The target is the HEPN domain-containing protein from Kingella.

Target sequence: MAAMNARDFLDYAQKQTGQSEAADRSAASRAYYAVYHACLDYAMVQGFDFSPFLHGGYHSQLIRFYTEHGNRQYRAIGKTLKQMRDCRVMADYALEAPFPVARAHNQIRQAVALLGTLEKLAAG

Starting binder: SSFEEEAAESERNIGELRVLLREFERLTSDPKRRGEVWKLLREADTPEDQRKVIAELRARVRELRAE

Predicted complex (target, then binder):
């Protein structure tokens, strides 16, 4: 897996907001990718690795690592990541549904908060 | 710039998936078949994963057209 800076993904996503509905959808999608990479990097430091024996793709396995963890902060991260993935799927593919700019703003706000939580966990 | 290149490829792949998904849903209203495809989309966010789902969705559209 290539190492990518989560801040760079989020910076790209922030540039997309406010221009059009298409740009708002792209921003919401990119905000998820930024935190996904950050969550994966942190989880790998904690011993997580993808398994060919488990059901679900990479995102589902990563989210389960967090949601099934004994630490309540990990579980909160997993819940947020799952919600943000659902928003990304809607942004990318649910073109018949409205996508107000506030949804993109909320997605970015969640991404910034999640990165902050990961930074605190890594420090402590 | 590699994150910009990955983002650009992903946007192109998402565009193709949108076209294929629209055709797929025109061909079937079966919630089980639709649910399977949406699950694939939920799990595919790298360009490599997206290319795999493109191939899978093309195959499913081809099968439905032959029914």
């Amino acid at each position: 897996m290539a190492a990518m800076n989560a801040r760079d993904f989020l910076d790209y996503a922030q540039k997309q907001t406010g221009q059009s509905e298409a740009a708002d959808r792209s921003a919401a999608s990119r905000a998820y990718y930024a935190v996904y990479h950050a969550c994966l990097d942190y989880a790998m430091v904690q011993g997580f690795d993808f398994s060919p024996f488990l059901h679900g793709g990479y995102h589902s396995q990563l989210i389960r690592f967090y949601t099934e963890h004994g630490n309540r902060q990990y579980r909160a991260i997993g819940k947020t990541l799952k919600q943000m993935r659902d928003c990304r799927v809607m942004a990318d593919y649910a073109l018949e549904a409205p996508f107000p700019v506030a949804r993109a703003h909320n997605q970015i706000r969640q991404a910034v908060a999640l990165l902050g939580t990961l930074e605190k966990l890594a420090a402590g | 710039s590699s994150f910009e290149e990955e983002a650009a490829e992903s946007e192109r792949n998402i565009g193709e998936l949108r076209v294929l998904l629209r055709e797929f849903e025109r061909l079937t209203s079966d919630p089980k078949r639709r649910g399977e495809v949406w699950k694939l989309l939920r799990e595919a966010d790298t360009p490599e994963d997206q290319r795999k789902v493109i191939a899978e969705l093309r195959a499913r559209v081809r099968e439905l057209r032959a029914e």

Everything said here about structure and binding comes from model predictions, not measurements, so experiments might tell a different story.

## Candidate 1: A7W

Q: If it isn't too much trouble, could you let me know whether A7W is likely to hurt the interaction with the target, compared with the reference (the best design so far, here the starting binder)?

A: No, the interaction is predicted to stay about the same. Ala7 sits on the binder's first helix and has no steady contact with the target. Trp7 gains plenty: it lies against the target's Phe9, Tyr12, Ala13, Ser26, Ala27 and Arg30, and hydrogen-bonds to Ser26. Elsewhere, though, the binder's Glu11 loses its salt bridge with the target's Arg30, Ile14 loses its packing on Tyr93, and Asp45 loses a hydrogen bond to His59. The new contacts may simply be paid for by the lost ones. The reference is unchanged, with Ala7.

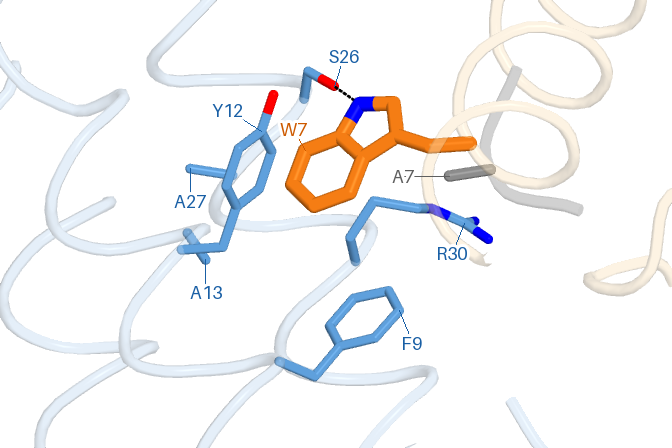
Close-up of A7W, with the old side chain in gray, the new one in orange and the target's Phe9, Tyr12, Ala13, Ser26, Ala27 and Arg30 in blue. Here and below, any dashes link polar atoms that lie close in one sampled model; a bond that most other predictions lack is treated as absent in the text.

## Candidate 2: E6N + R18Y + L41Y

Q: Would one anticipate the E6N + R18Y + L41Y variant to bind the target less well than the reference?

A: Yes, the model predicts much weaker binding. In the reference, Glu6 on helix 1 has no steady target contact. Arg18, also on helix 1, hydrogen-bonds through its side chain to the backbone of the target's Asp92 and packs against Leu95. Leu41, on helix 2, packs on the target's Tyr93, while its backbone hydrogen-bonds to Arg88. The variant has no dependable predicted placement, so its new contacts can't be read. Two positions with real work to do change at once, and nothing here separates their effects. The reference stays as it was.

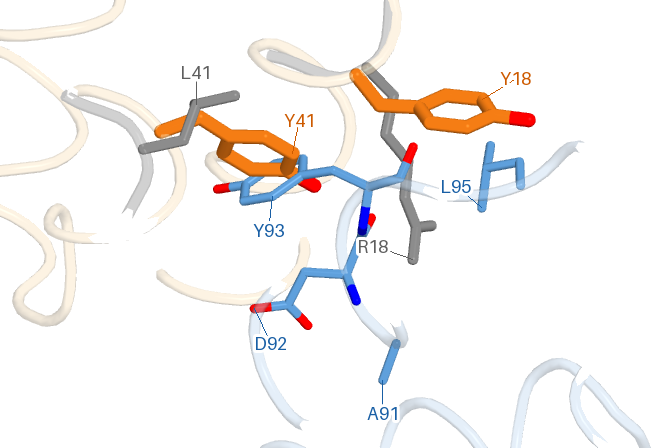
Close-up of R18Y and L41Y, with the variant laid onto the reference's pose, near the target's Ala91, Asp92, Tyr93 and Leu95.

## Candidate 3: L17Y + D45N

Q: Can the L17Y + D45N variant out-bind the reference?

A: No, it falls far short in the predictions. Leu17, on helix 1, packs on the target's Tyr93. Asp45, in the loop after helix 2, packs on the target's His59 and hydrogen-bonds to it. Again the model offers no reliable pose for the variant, so how Tyr17 and Asn45 would sit is unknown. Asn is close to Asp in size but carries no negative charge, which may matter beside a histidine; the bulkier Tyr17 could equally be the trouble. The pair can't be untangled, and neither mutation is kept.

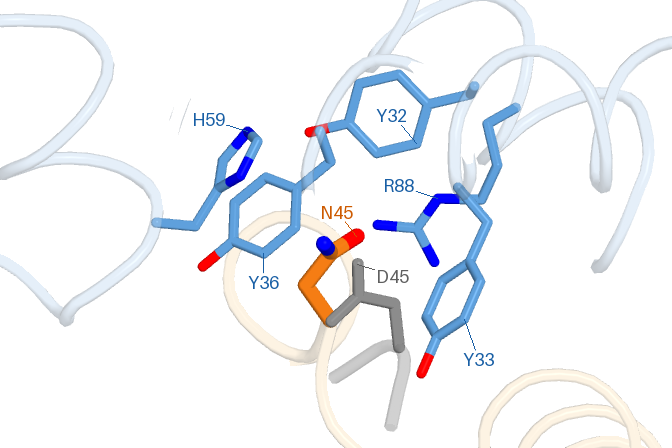
Close-up of D45N, with the target's Tyr32, Tyr33, Tyr36, His59 and Arg88.

## Candidate 4: E25Y

Q: What's the effect of E25Y on binding to the target?

A: Neutral, as predicted. Glu25 lies toward the end of helix 1 and makes no steady target contact. Tyr25 packs on the target's Glu96. Nearby, the binder's Leu21 now packs on Leu95, Arg34 forms a salt bridge with Glu96, and Trp38 reaches Met90, while Asp45 loses its hydrogen bond to His59. Swapping an acid for an uncharged ring beside an acidic target residue looks sensible, yet the contacts gained don't show up as better predicted binding. The reference keeps Glu25.

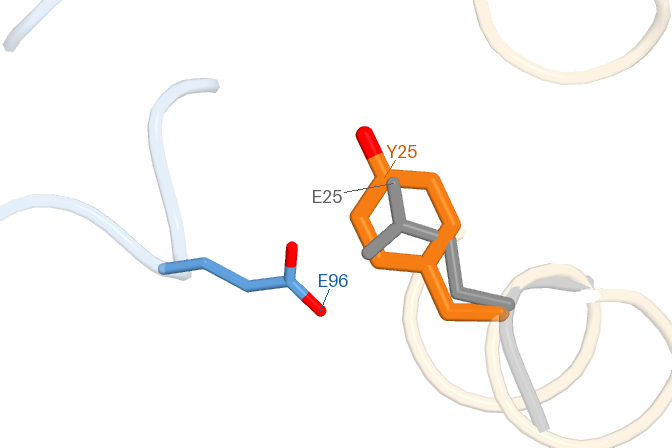
Close-up of E25Y, with the old binder laid onto the new pose, near the target's Glu96.

## Candidate 5: R42Q

Q: Is the R42Q variant worth pursuing for binding?

A: No, it is predicted to bind worse. Arg42 is on helix 2, where its side chain packs on the target's Val89 and its backbone hydrogen-bonds to Arg88. With Gln42, the backbone hydrogen bond goes to the target's Arg85 instead, and the packing on Val89 is gone. Arg18 picks up a little, packing on Asp92 and hydrogen-bonding to the backbone of Ala91, but evidently not enough. A likely reason is that the shorter Gln gives up the contact with Val89. Arg42 stays in the reference.

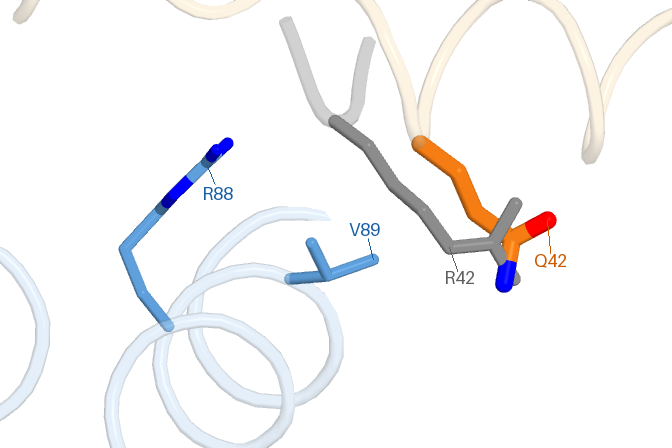
Close-up of R42Q, with the target's Arg88 and Val89.

## Candidate 6: L21F + E43N

Q: Does the L21F + E43N variant weaken or strengthen the association of the binder with the target?

A: It weakens it, and by a large margin, according to the model. Leu21 on helix 1 only grazes the target's Tyr93, and Phe21 does no more. The visible change is at position 43 on helix 2: Glu43 packs on the target's Gly57, hydrogen-bonds to that residue's backbone and also hydrogen-bonds to Ser60, whereas Asn43 has just a light touch on Arg85. Losing those contacts probably contributes, since Asn is shorter and uncharged, but the two mutations were not tested apart. Neither is carried forward.

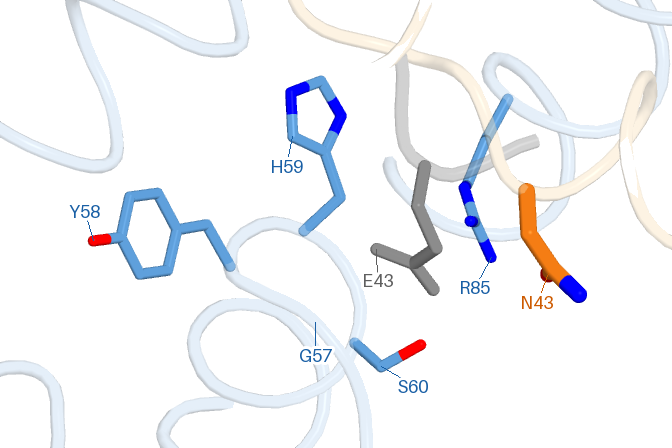
Close-up of E43N, with the target's Gly57, Tyr58, His59, Ser60 and Arg85.

## Candidate 7: S10L

Q: If it isn't too much trouble, could you let me know whether S10L is likely to hurt the interaction with the target?

A: No, it should actually help, by the model's estimate. Ser10 is on helix 1 and merely brushes the target's Tyr33. Leu10 packs on that same tyrosine. The inference is simple: a larger, greasy side chain suits an aromatic neighbor better than a small polar one. Because this is a single mutation, the predicted gain belongs to it alone. The reference now carries Leu10.

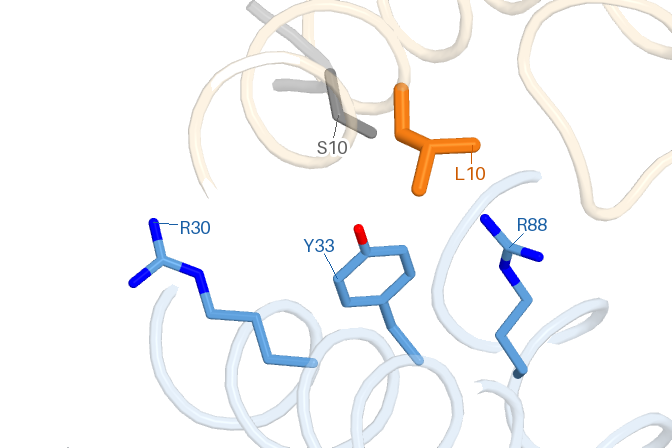
Close-up of S10L, with the target's Arg30, Tyr33 and Arg88.

## Candidate 8: A7M + R18T + A44V

Q: Would one anticipate the A7M + R18T + A44V variant to bind the target less well than the reference?

A: Yes, far weaker binding is predicted. On helix 1, Met7 packs on the target's Arg30 and Tyr33, where Ala7 made no steady contact. Also on helix 1, Arg18 gives way to Thr18, which packs on the target's Tyr93 and Leu95 but loses the hydrogen bond to the backbone of Asp92. In the loop, Ala44 barely reaches Arg88; Val44 has a backbone hydrogen bond to His59. Neighboring Asp45 drops its salt bridge with the target's Arg88 and its contacts with Tyr32, turning to Tyr36 and Tyr58. The lost polar contacts are plausible culprits, but blame can't be divided among three mutations. The reference keeps Ala7, Arg18 and Ala44.

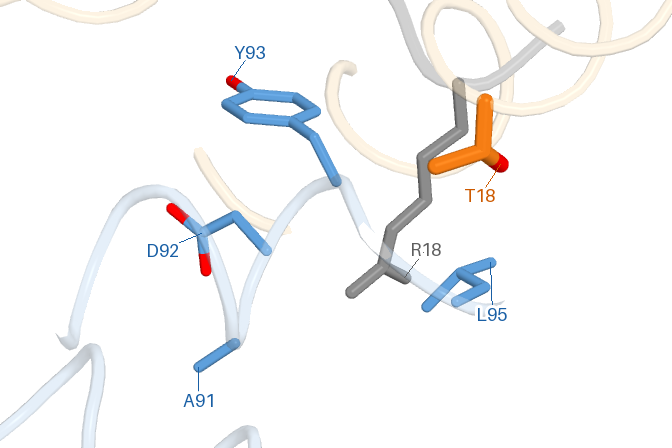
Close-up of R18T, with the target's Ala91, Asp92, Tyr93 and Leu95.

## Candidate 9: F3S

Q: Can the F3S variant out-bind the reference?

A: No, it ties, as far as the model can tell. Phe3, near the start of helix 1, packs on the target's Phe9 and His37. Ser3 has no steady contact with the target at all. Losing an aromatic side chain's packing might be expected to cost something, so this contact probably adds little to the predicted binding. The reference still has Phe3.

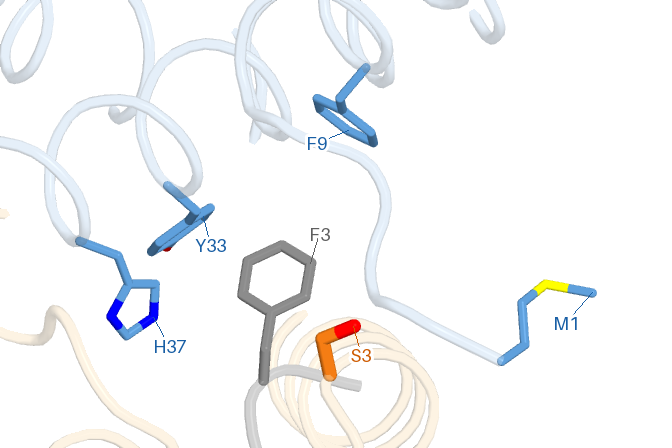
Close-up of F3S, with the target's Met1, Phe9, Tyr33 and His37.

## Candidate 10: A7W + E11Y

Q: What's the effect of A7W + E11Y on binding to the target?

A: Positive, in the model's view. Both positions are on helix 1. Ala7 has no steady contact, while Trp7 packs on the target's Phe9, Arg30, Tyr33 and Ala34. Glu11 only skims Arg30; Tyr11 packs on Ser29, Arg30 and Tyr33 and hydrogen-bonds to Ser29 and to the backbone of Arg30. Tyrosine can both pack and hydrogen-bond, which may suit this mixed patch. A7W alone made no difference on the starting binder, but E11Y has not been tried alone, so the gain is credited to the pair. Trp7 and Tyr11 join Leu10 in the reference.

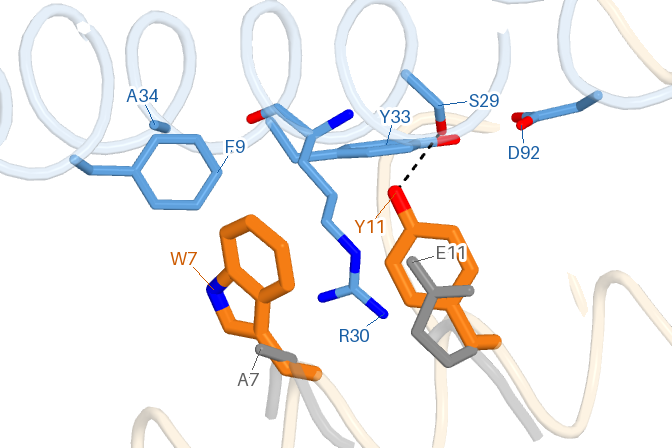
Close-up of E11Y and A7W, with the target's Phe9, Ser29, Arg30, Tyr33, Ala34 and Asp92.

## Candidate 11: E6Y + E25Y + T46E

Q: Is the E6Y + E25Y + T46E variant worth pursuing for binding?

A: Yes, it is predicted to bind better. On helix 1, Glu6 hydrogen-bonds to the target's His37; Tyr6 keeps that bond and adds packing on the same histidine. Farther along, Tyr25 packs on Glu96, where Glu25 had no steady contact. In the loop, Thr46 packs on Tyr36, whereas Glu46 packs on His59 and hydrogen-bonds to it. There are costs too: the binder's Arg18 comes close to the target's Arg25, a like charge, and Leu41 loses its backbone hydrogen bond to Arg88. Tyrosine's ring may explain the added packing at positions 6 and 25, but the gain belongs to the trio, as E25Y alone was neutral earlier. All three mutations enter the reference.

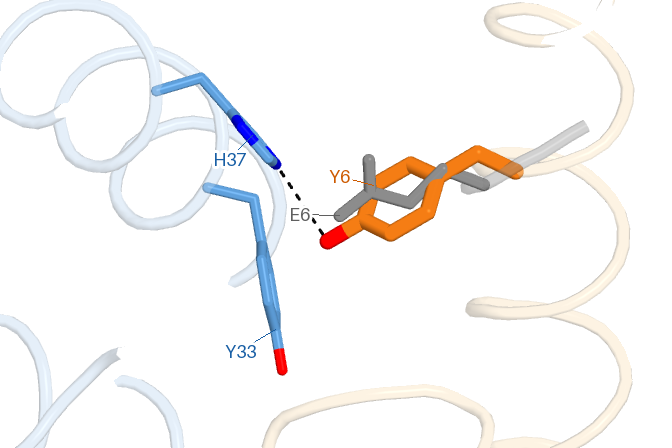
Close-up of E6Y, with the target's Tyr33 and His37.

## Candidate 12: R42H

Q: Does the R42H variant weaken or strengthen the association of the binder with the target?

A: It does neither, by prediction. In the current reference, Arg42 on helix 2 forms a salt bridge with the target's Asp86, packs on Val89 and has a backbone hydrogen bond to Arg85. His42 keeps the backbone bond and the packing, and hydrogen-bonds to Asp86 in place of the salt bridge. Holding on to Val89 may be why His is tolerated here when Gln, tested on the starting binder, was not. The reference keeps Arg42.

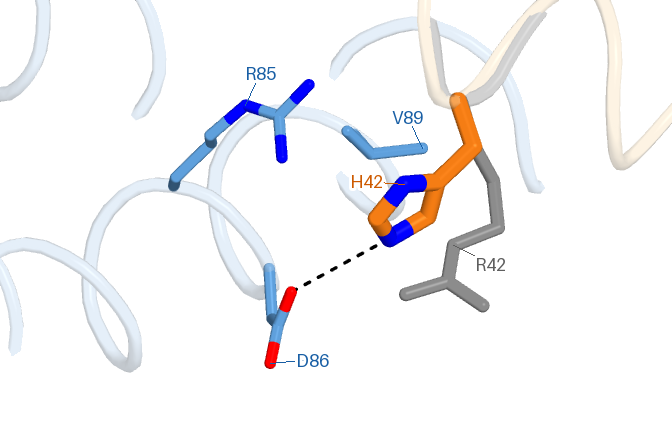
Close-up of R42H, with the target's Arg85, Asp86 and Val89.

## Candidate 13: W7I + I14Y + E46Q

Q: If it isn't too much trouble, could you let me know whether W7I + I14Y + E46Q is likely to hurt the interaction with the target?

A: Yes, it likely hurts it badly, the model suggests. Yet the contacts look healthy. On helix 1, Ile7 still packs on the target's Tyr33, as Trp7 does. Ile14 packs on Asp92 and Tyr93; Tyr14 keeps both, adds Tyr33, and hydrogen-bonds to Tyr33, Arg88 and Asp92. In the loop, Gln46 retains Glu46's packing and hydrogen bond to His59 and also packs on Tyr58. Arg18 does lose its hydrogen bond to the backbone of Ala91, but that seems small beside the predicted drop. The contacts don't explain this result, and none of the three mutations is kept.

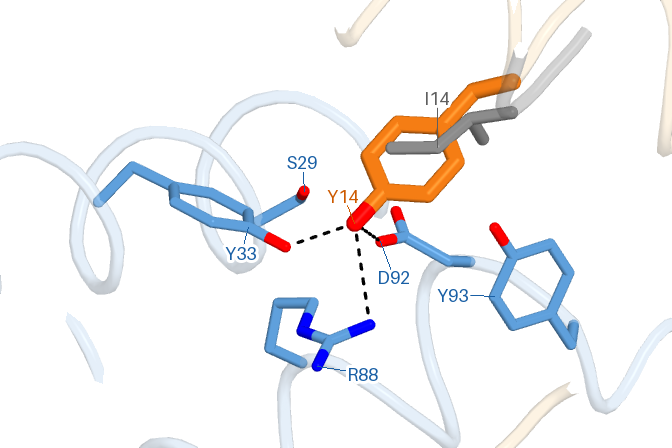
Close-up of I14Y, with the target's Ser29, Tyr33, Arg88, Asp92 and Tyr93.

## Candidate 14: Y6Q + R22Y + Q50Y

Q: Would one anticipate the Y6Q + R22Y + Q50Y variant to bind the target less well than the reference?

A: Yes, the prediction is for much weaker binding. On helix 1, Tyr6 packs on the target's His37 and hydrogen-bonds to it; Gln6 gives up both and hydrogen-bonds to Tyr33 instead. Arg22, on the same helix, packs on Leu95, which Tyr22 hardly meets. Position 50, on helix 3, makes only fleeting contact before and after. The binder's Tyr11 also loses its contacts with Ser29 and its hydrogen bond to the backbone of Arg30. Gln has no aromatic ring to set against His37, which may be part of the story, though the mutations are not separated. The reference is unchanged.

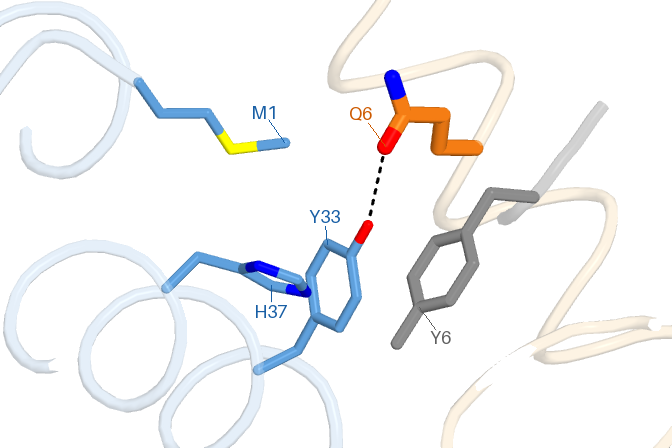
Close-up of Y6Q, with the target's Met1, Tyr33 and His37.

## Candidate 15: D45T

Q: Can the D45T variant out-bind the reference?

A: No, it is predicted to fall short. Asp45, in the loop, forms salt bridges with the target's Arg85 and Arg88, packs on His59 and has a backbone hydrogen bond to Tyr33. Thr45 keeps the backbone bond and the His59 packing, and adds packing on Tyr33 and Tyr36, but both salt bridges vanish. Glu46 next door also swaps its His59 contacts for ones with Tyr36. The likely reason is charge: Thr has none to offer two arginines. Since this is a single mutation, the predicted loss is its own. Asp45 stays.

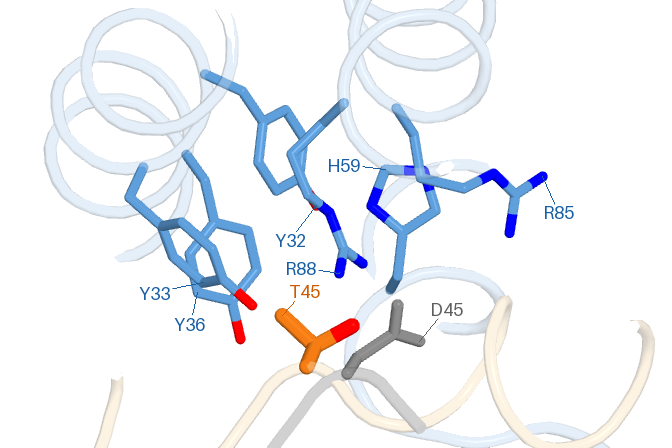
Close-up of D45T, with the target's Tyr32, Tyr33, Tyr36, His59, Arg85 and Arg88.

## Candidate 16: Y6M + W38G

Q: What's the effect of Y6M + W38G on binding to the target?

A: Negative, in the predictions. On helix 1, Met6 still packs on the target's His37 but lacks Tyr6's hydrogen bond. On helix 2, Trp38 packs on Val89, Met90, Tyr93 and Ala94, and Gly38 keeps none of it. Tyr11 loses its Ser29 contacts as well, while Glu4 gains a salt bridge with Arg30. Glycine has no side chain to fill the space tryptophan leaves, a probable factor, although Y6M came along with it. The reference keeps Tyr6 and Trp38.

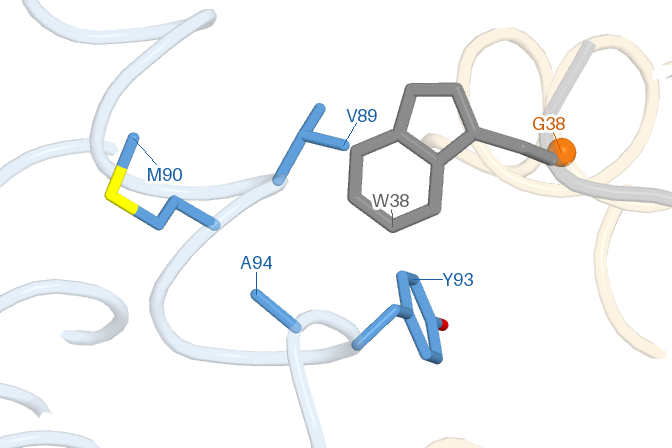
Close-up of W38G, with the target's Val89, Met90, Tyr93 and Ala94.

## Candidate 17: I14Y + L41F

Q: Is the I14Y + L41F variant worth pursuing for binding?

A: No, it is predicted to bind far worse. Ile14 on helix 1 packs on the target's Asp92 and Tyr93, and Leu41 on helix 2 packs on Tyr93 too. The model finds no trustworthy pose for the variant, so the new contacts are unknown. Two larger aromatic side chains may be too bulky around Tyr93, but that is a guess, and the pair can't be split. Neither is kept.

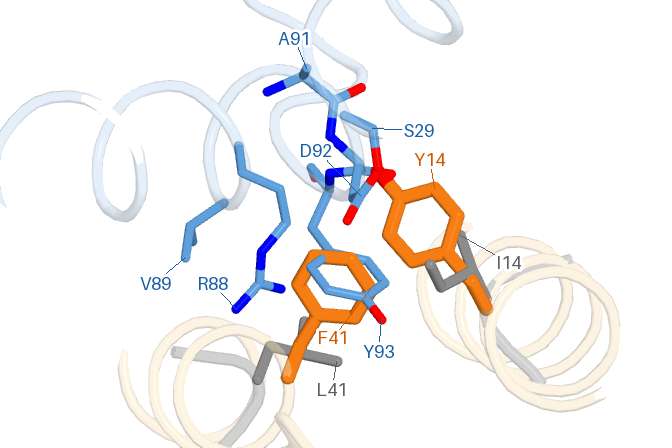
Close-up of I14Y and L41F, with the variant laid onto the reference's pose, near the target's Ser29, Arg88, Val89, Ala91, Asp92 and Tyr93.

## The final design

The best design is the reference left standing after candidate 17. It carries E6Y, A7W, S10L, E11Y, E25Y and T46E, and is predicted to bind far better than the starting binder.

Final binder: SSFEEYWAELYRNIGELRVLLREFYRLTSDPKRRGEVWKLLREADEPEDQRKVIAELRARVRELRAE

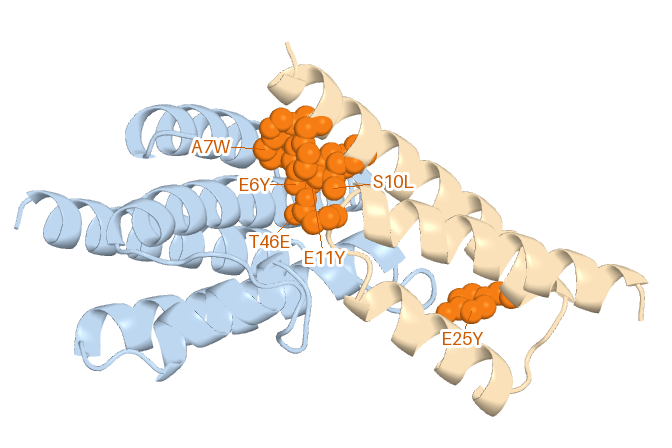
The whole final complex, with the target in pale blue, the binder in pale orange and the side chains that differ from the start as orange spheres.

## What this target wants from a binder

The predictions favor a first helix that offers greasy and aromatic side chains to the target's Tyr33, His37 and Arg30. Leu10 has the clearest support, having helped alone. Trp7 with Tyr11, and Tyr6 with Tyr25 and Glu46, helped only as groups; Trp7 and Tyr25 were each neutral alone on the starting binder.

Around the target's Tyr93, the design that prevails keeps Ile14, Leu17, Trp38 and Leu41. Every replacement tried at these positions came in a losing combination, so keeping them is the cautious choice, not a proven rule. The same holds for Arg18, which hydrogen-bonds to the backbone of Asp92.

Near the target's Arg85 and Arg88, the predictions favor an acid at position 45: removing its charge with Thr was costly by itself. Glu43 also looks worth keeping, though its replacement was tested only alongside another mutation. Position 42 wants a side chain that reaches Val89, with Arg and His about equal and Gln worse. Position 3 seems free to vary.

What to avoid, then, is stripping charge from position 45, shortening position 42 to Gln, and trusting a longer list of contacts by itself, since candidate 13 kept or gained most of its contacts and was still predicted to bind far worse.